Designing a minibinder against a ribonuclease P protein

The target was the protein component of ribonuclease P, the enzyme that trims precursor tRNAs, from a Poribacteria bacterium. Its site comprised a stretch of beta sheet bordered by loops and helices rich in arginine and lysine.

Target sequence: MKKRWEFRRAYNRGRKVWDGLYVVYVLPTPDGLATLDGASRYGLTATRKIGDAVRRNRAKRLIREALRTCEAELRPGLDVVVVARARAPHISFVEACRSLEALLQRAGVLTSSPSTGERGSTVRRAETPVGETAR

The starting design, a helical minibinder of 78 residues: SRKIRFFFIIAAQVFLAMMENSDDKEEVKEILDDFQDPVEDFEEEAKEEGGEETEEFRAFFSRAIEAIEARLRELESQ

None of these binders was made or assayed, and all structures and binding outcomes are computed predictions. Each round made two substitutions in the parent sequence, the best binder so far.

Round 1 made D24P and D41E. Binder D24 had no lasting contact, while D41 hydrogen-bonded to target T45 and the A46 backbone and formed salt bridges with R56 and K60. In summary, the pair was a large predicted setback. No reliable binding mode emerged, leaving the cause uncertain.

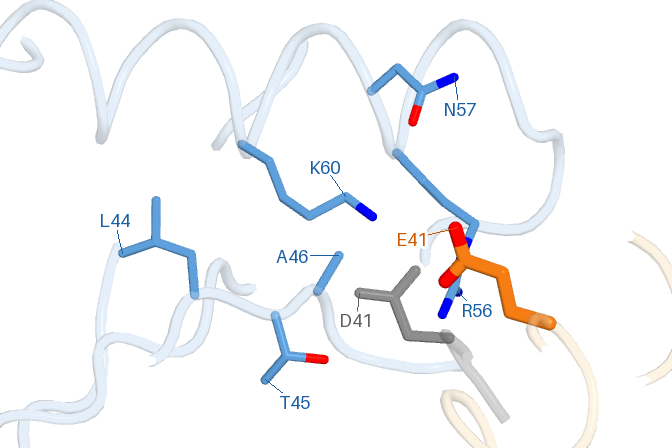
D41E overlaid on the parent's pose near target T45, R56 and K60, with the old side chain gray, the new one orange and target residues blue. In every panel, a dashed line is a polar contact in that particular model; the discussion ignores those that don't recur across predictions.

Round 2 combined D41Q with F7E, replacing a ring that lay against target Y42, G43, L44 and R64. In their presence, predicted binding appeared diminished. The binder shifted, and E7 paired with target R64, but Q41 only grazed target N57 and K60. Losing the charge at 41 plausibly contributed.

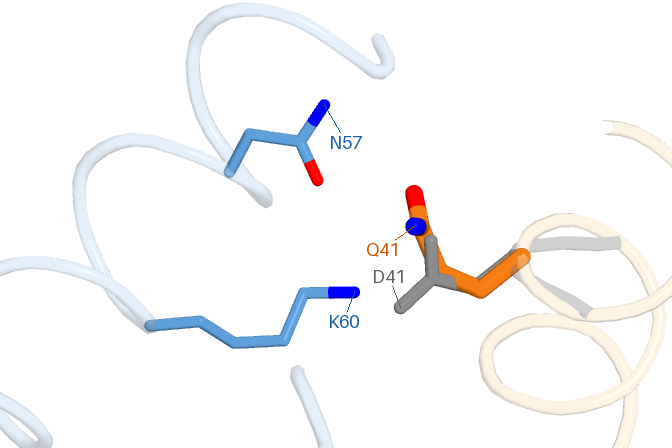
D41Q with target N57 and K60, the old binder overlaid on the new pose.

Round 3 made E40V and E44Q. Binder E40 rested on target R48, and E44 brushed target R56. Following these substitutions, predicted binding was essentially unaltered. In a shifted pose, V40 lay against target R48 and R56, while Q44 hydrogen-bonded to R56 and the G51 backbone. These contacts may have offset the lost charges.

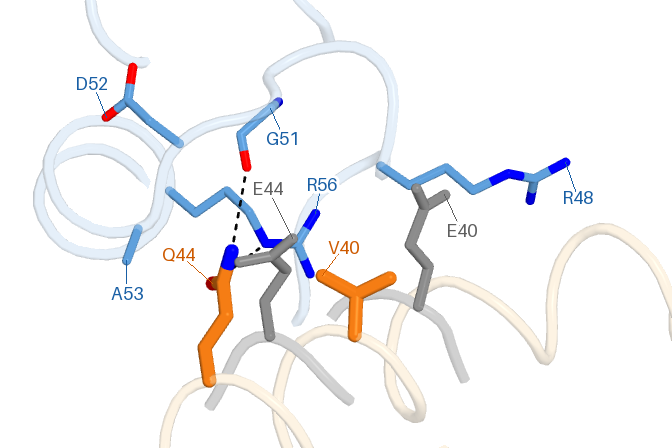
E40V and E44Q with target R48, G51, A53 and R56.

Round 4 tried E40R and D41N, replacing the acids beside target R48, R56 and K60. The predicted result was a large setback. The binder moved, and both new residues made only glancing contact. Trading two negative charges for a positive one probably suited this basic patch poorly.

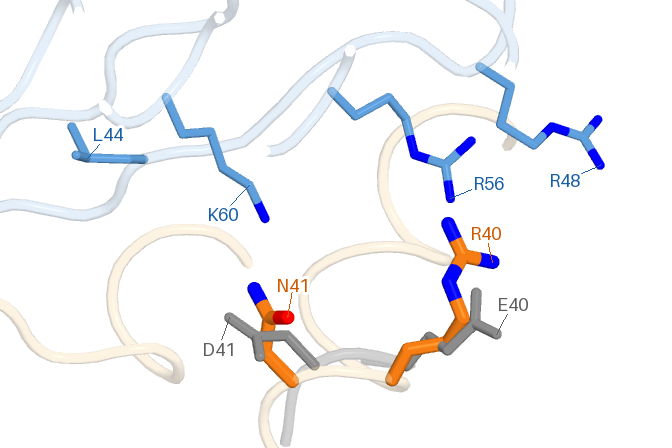
E40R and D41N with target R48, R56 and K60, the old binder overlaid on the new pose.

Round 5 made M18A and D34F. Binder M18 covered target Y25 and L27, while D34 hydrogen-bonded to Y25 and paired with target K16. With these present, modelled binding appeared greatly diminished. In a shifted pose, A18 retained only target Y25, and F34 lay against Y25 and V83. The added nonpolar surface apparently could not replace the lost interactions.

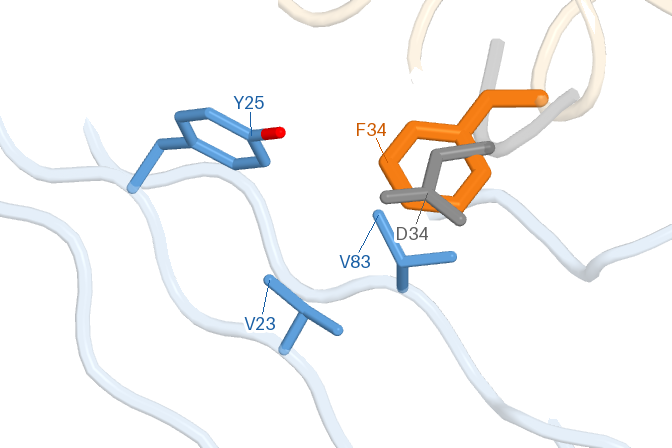
D34F with target V23, Y25 and V83, the old binder overlaid on the new pose.

Round 6 introduced N21D and E30W. Binder N21 hydrogen-bonded to target R13 and the N12 backbone, and E30 paired with target K16. Following the changes, predicted binding was reduced. Both new residues scarcely reached the target, and the salt bridges from binder E27 and D34 also disappeared, suggesting that this polar edge had loosened.

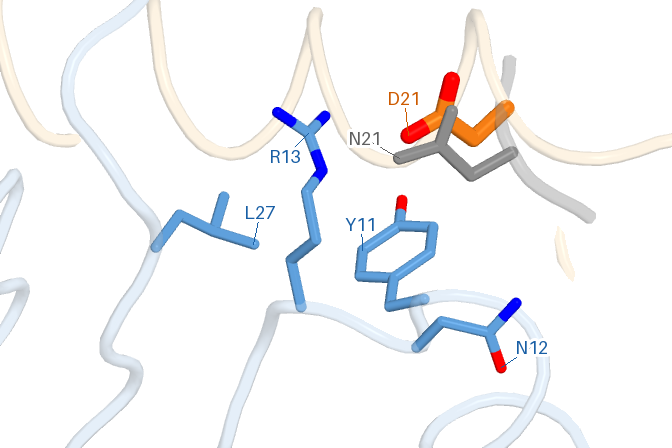
N21D with target Y11, N12, R13 and L27.

Round 7 made I31P and E45S. Binder I31 had no lasting contact, and E45 paired with target K60. Overall, this was a large predicted setback. The pose shifted, S45 lost the salt bridge, and P31 merely brushed target Y25. Proline lacks a backbone NH and may have disturbed the second helix.

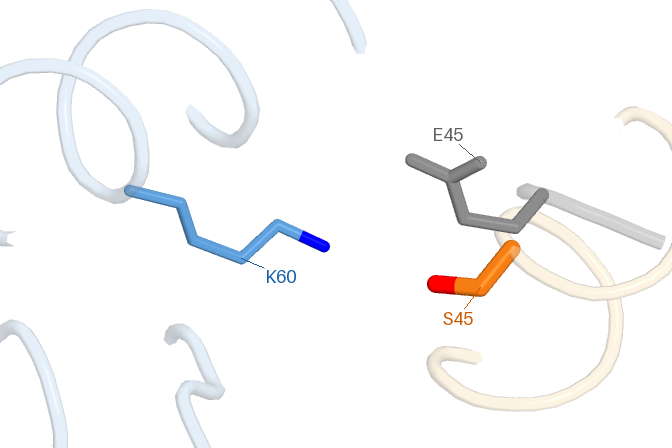
E45S with target K60, the old binder overlaid on the new pose.

Round 8 paired I31E, at that same noncontacting position, with D41Q, at the aspartate bridging target R56 and K60. In their presence, predicted binding appeared sharply diminished. The model found no dependable pose. Besides the lost aspartate, charge at 31 might have disrupted the binder's own packing.

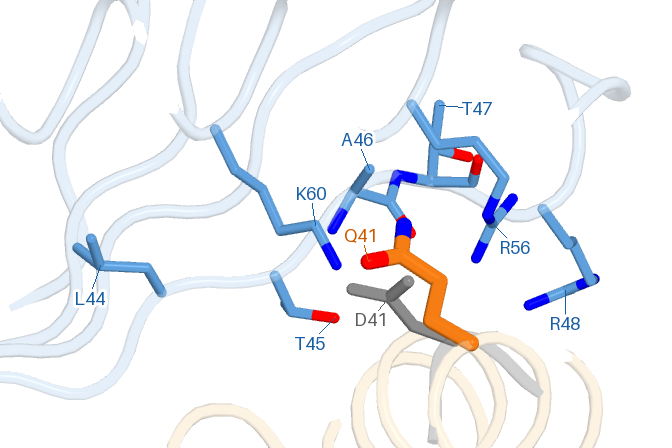
D41Q overlaid on the parent's pose near target T45, A46, R56 and K60.

Round 9 made I10A and A11Q. Binder I10 lay along target R41, Y42 and G43, and A11 sat against target V81. Following these substitutions, predicted binding was greatly reduced. The binder adopted a different pose, with A10 hardly engaged and Q11 hydrogen-bonding to target T45 and the L44 backbone. Reversing the large and small side chains probably spoiled the fit against the sheet.

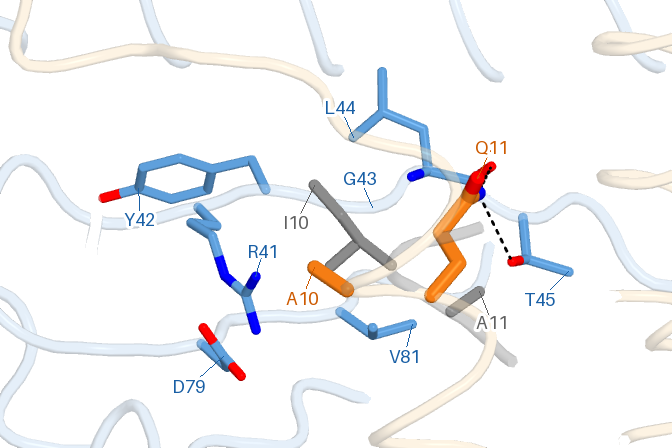
I10A and A11Q with target R41 through T45 and V81.

Round 10 combined N21W, at the contact with target N12 and R13, with D37S. Binder D37 touched target T47 and held R48 through a salt bridge and a hydrogen bond to its backbone. The prediction was a large setback. After a shift, W21 rested on target R8, and S37 bonded to the target's A46 backbone. Neither retained its original partners, a likely cost.

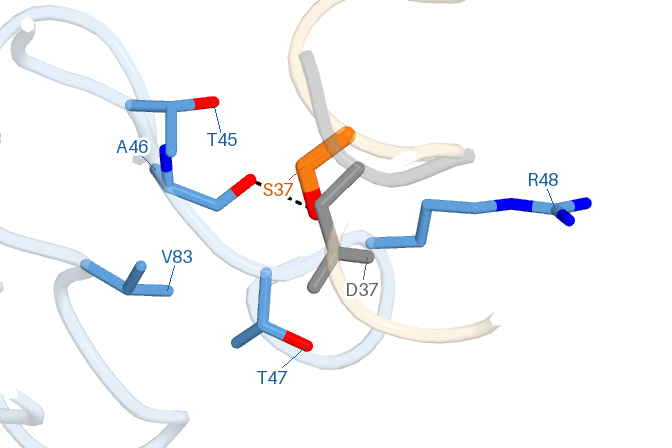
D37S with target T45, A46, T47 and R48.

Round 11 made M18I and D37P, altering the contacts with target Y25 and L27 and with target R48. With both present, computed binding appeared much diminished. The pose shifted, I18 kept only target Y25, and P37 had no lasting contact. Proline removed the charge and may also have distorted the helix.

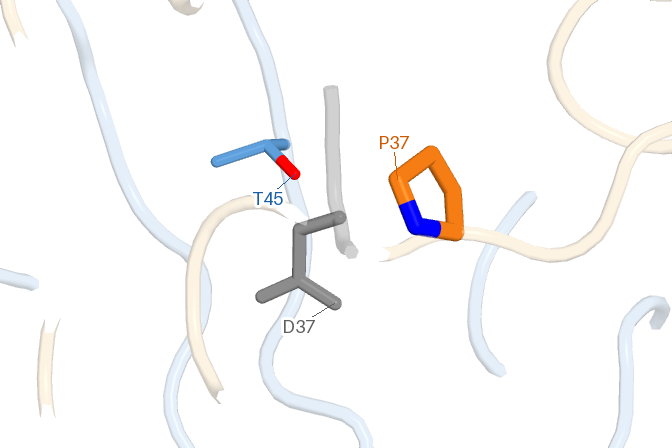
D37P with target T45, the old binder overlaid on the new pose.

Round 12 tried I10V, over target R41 to G43, and D34H, beside target K16 and Y25. Following these changes, predicted binding was reduced. V10 kept its partners and added target D79, while H34 retained the bond to target Y25 but lost the salt bridge. That loss may have mattered, as may a shift that pulled binder F7 off target G43, L44 and R64.

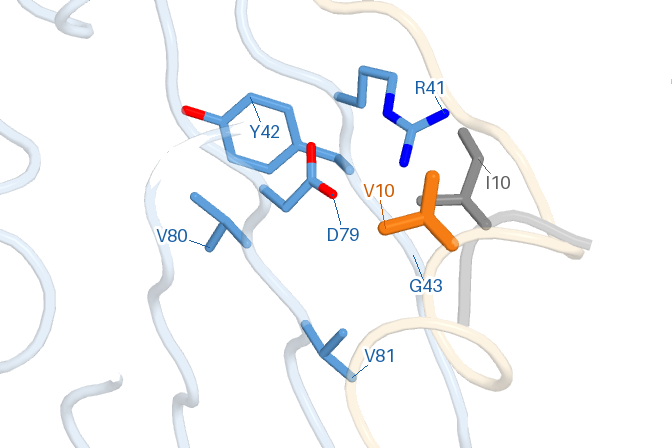
I10V with target R41, Y42, G43 and D79.

Round 13 made I10F and D37T, again at the contacts with target R41 to G43 and R48. In sum, it was a large predicted setback. In a different pose, F10 lay against target R41 and D79, and T37 bonded only to the target's A46 backbone. The bulky ring, the missing charge or both could have been responsible.

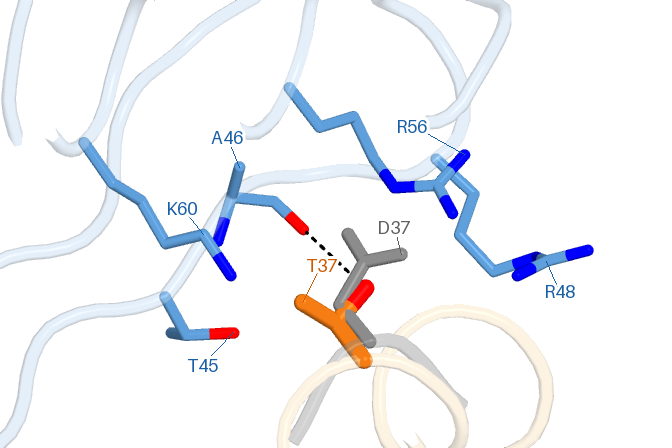
D37T with target T45, A46 and R48, the old binder overlaid on the new pose.

Round 14 introduced D37E and D41E, lengthening the acids that held target R48, R56 and K60. In their presence, predicted binding appeared greatly diminished. The binder shifted, E37 took over target T45, R56 and K60, and E41 kept only K60. Charge was conserved, so side-chain length evidently mattered too.

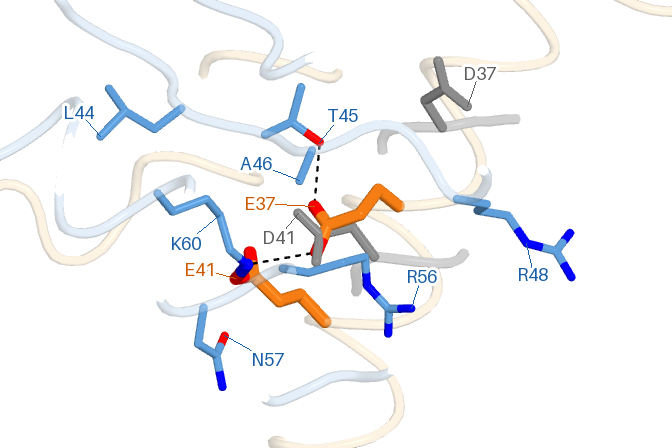
D37E and D41E with target T45, R48, R56 and K60.

Round 15 made F7E and A17R. Binder F7 lay against target Y42 to L44 and R64, while A17 just grazed target L27. Following these substitutions, predicted binding was enhanced, and the variant became the parent sequence. In a shifted pose, E7 paired with target R64 and formed a backbone hydrogen bond with L44. R17 lay along target L27 and P30, bonded to the P28 backbone and paired with D79, despite the nearby positive R41. Its reach into this area plausibly helped, although neither substitution was tried alone.

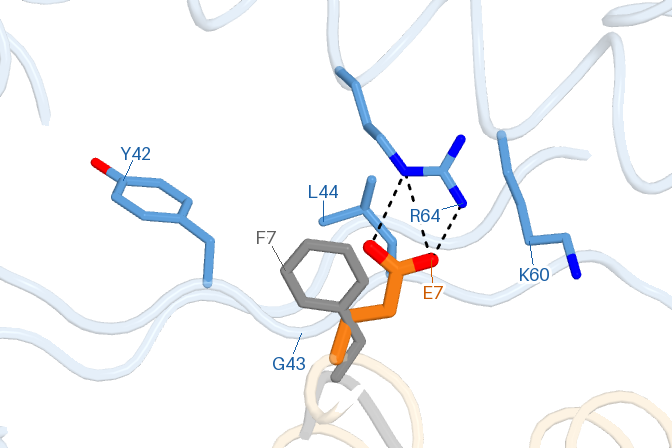
F7E with target Y42, G43, L44 and R64.

Round 16 made D23E and E30N, at positions with no lasting target contact in the new parent. The predicted effect was neutral, and the parent was retained. Neither new residue engaged the target, which probably explained the tolerance.

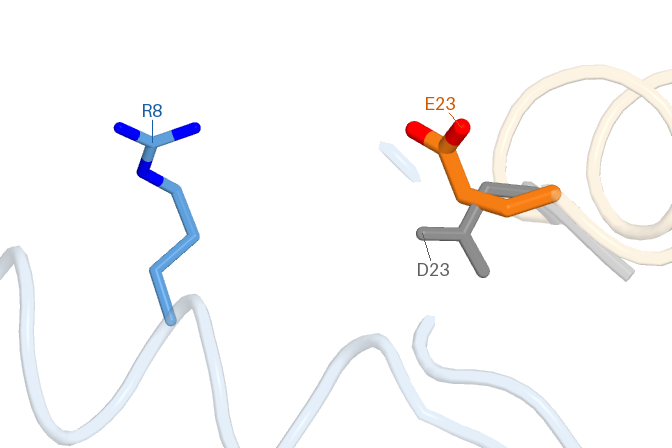
D23E with target R8.

Round 17 combined E7M, at the contact with target L44 and R64, with E30Q, at a noncontacting position. In their presence, predicted binding appeared enhanced, and both were carried forward. M7 kept the backbone bond and nestled against target Y42, L44 and R64, while binder I4 and F8 gained packing on R64 and L44, respectively. Q30 remained unengaged, so nonpolar packing around M7 was the likelier explanation.

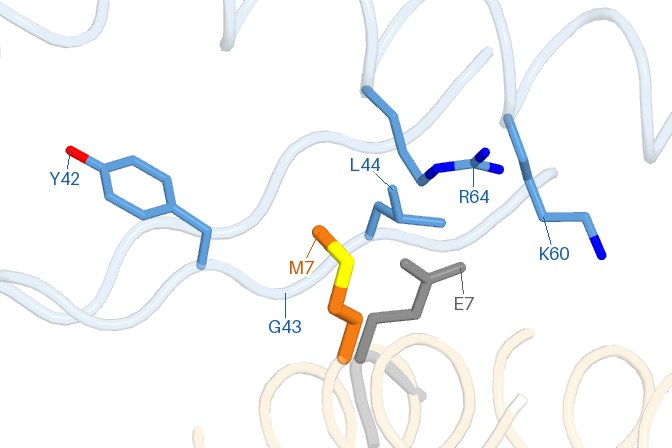
E7M with target Y42, L44 and R64.

Round 18 made I10V, over target R41 to G43, and A64V, in the binder's third helix with no lasting target contact. Following these changes, predicted binding was greatly reduced. V10 kept its partners and added target D79, but binder M7 lost target Y42 and its backbone bond to L44. As in round 12, valine at 10 accompanied lost contacts at 7, though V64, still off the interface, might have strained the fold.

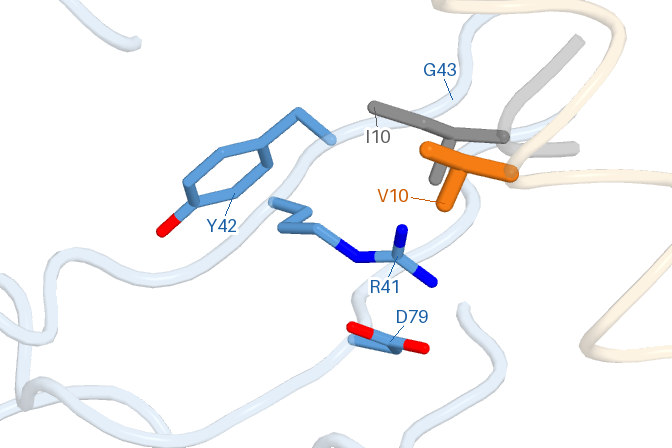
I10V with target R41, Y42, G43 and D79.

The best design came from round 17 and differed from the start by F7M, A17R and E30Q. It had a confidently modelled interface and was predicted to bind far better than the starting design.

Final sequence: SRKIRFMFIIAAQVFLRMMENSDDKEEVKQILDDFQDPVEDFEEEAKEEGGEETEEFRAFFSRAIEAIEARLRELESQ

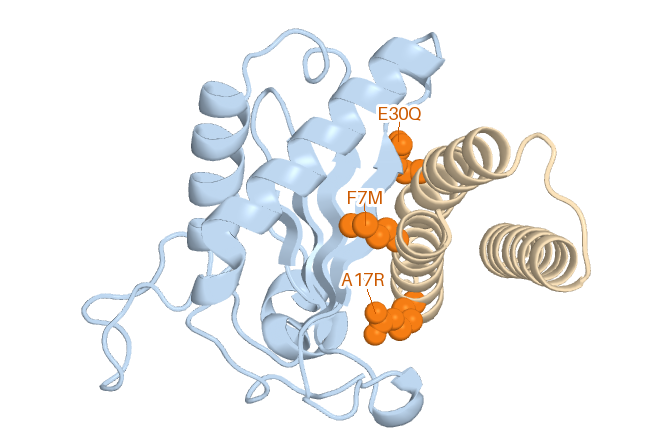
The final complex, with the target pale blue, the binder pale orange and side chains that differ from the start as orange spheres.

For this target, the predictions favored a largely nonpolar first helix against the sheet. Methionine at binder position 7 covered target Y42, L44 and R64, isoleucine at 10 and a small alanine at 11 fitted over target G43, and V14, F15 and M18 lay across target V81 and Y25. At the edge, a long, positive arginine at 17 reached target D79 and the P28 backbone.

On the second helix, the predictions favored short acids: D37 for target R48, and D41 for target T45, A46, R56 and K60. Every variant that replaced either fared worse, even with glutamate. Binder positions 23, 30, 40 and 44 tolerated some changes. The predictions argued against resizing I10, replacing D34 with a ring or placing proline within the second helix, though all these preferences were inferred from paired substitutions.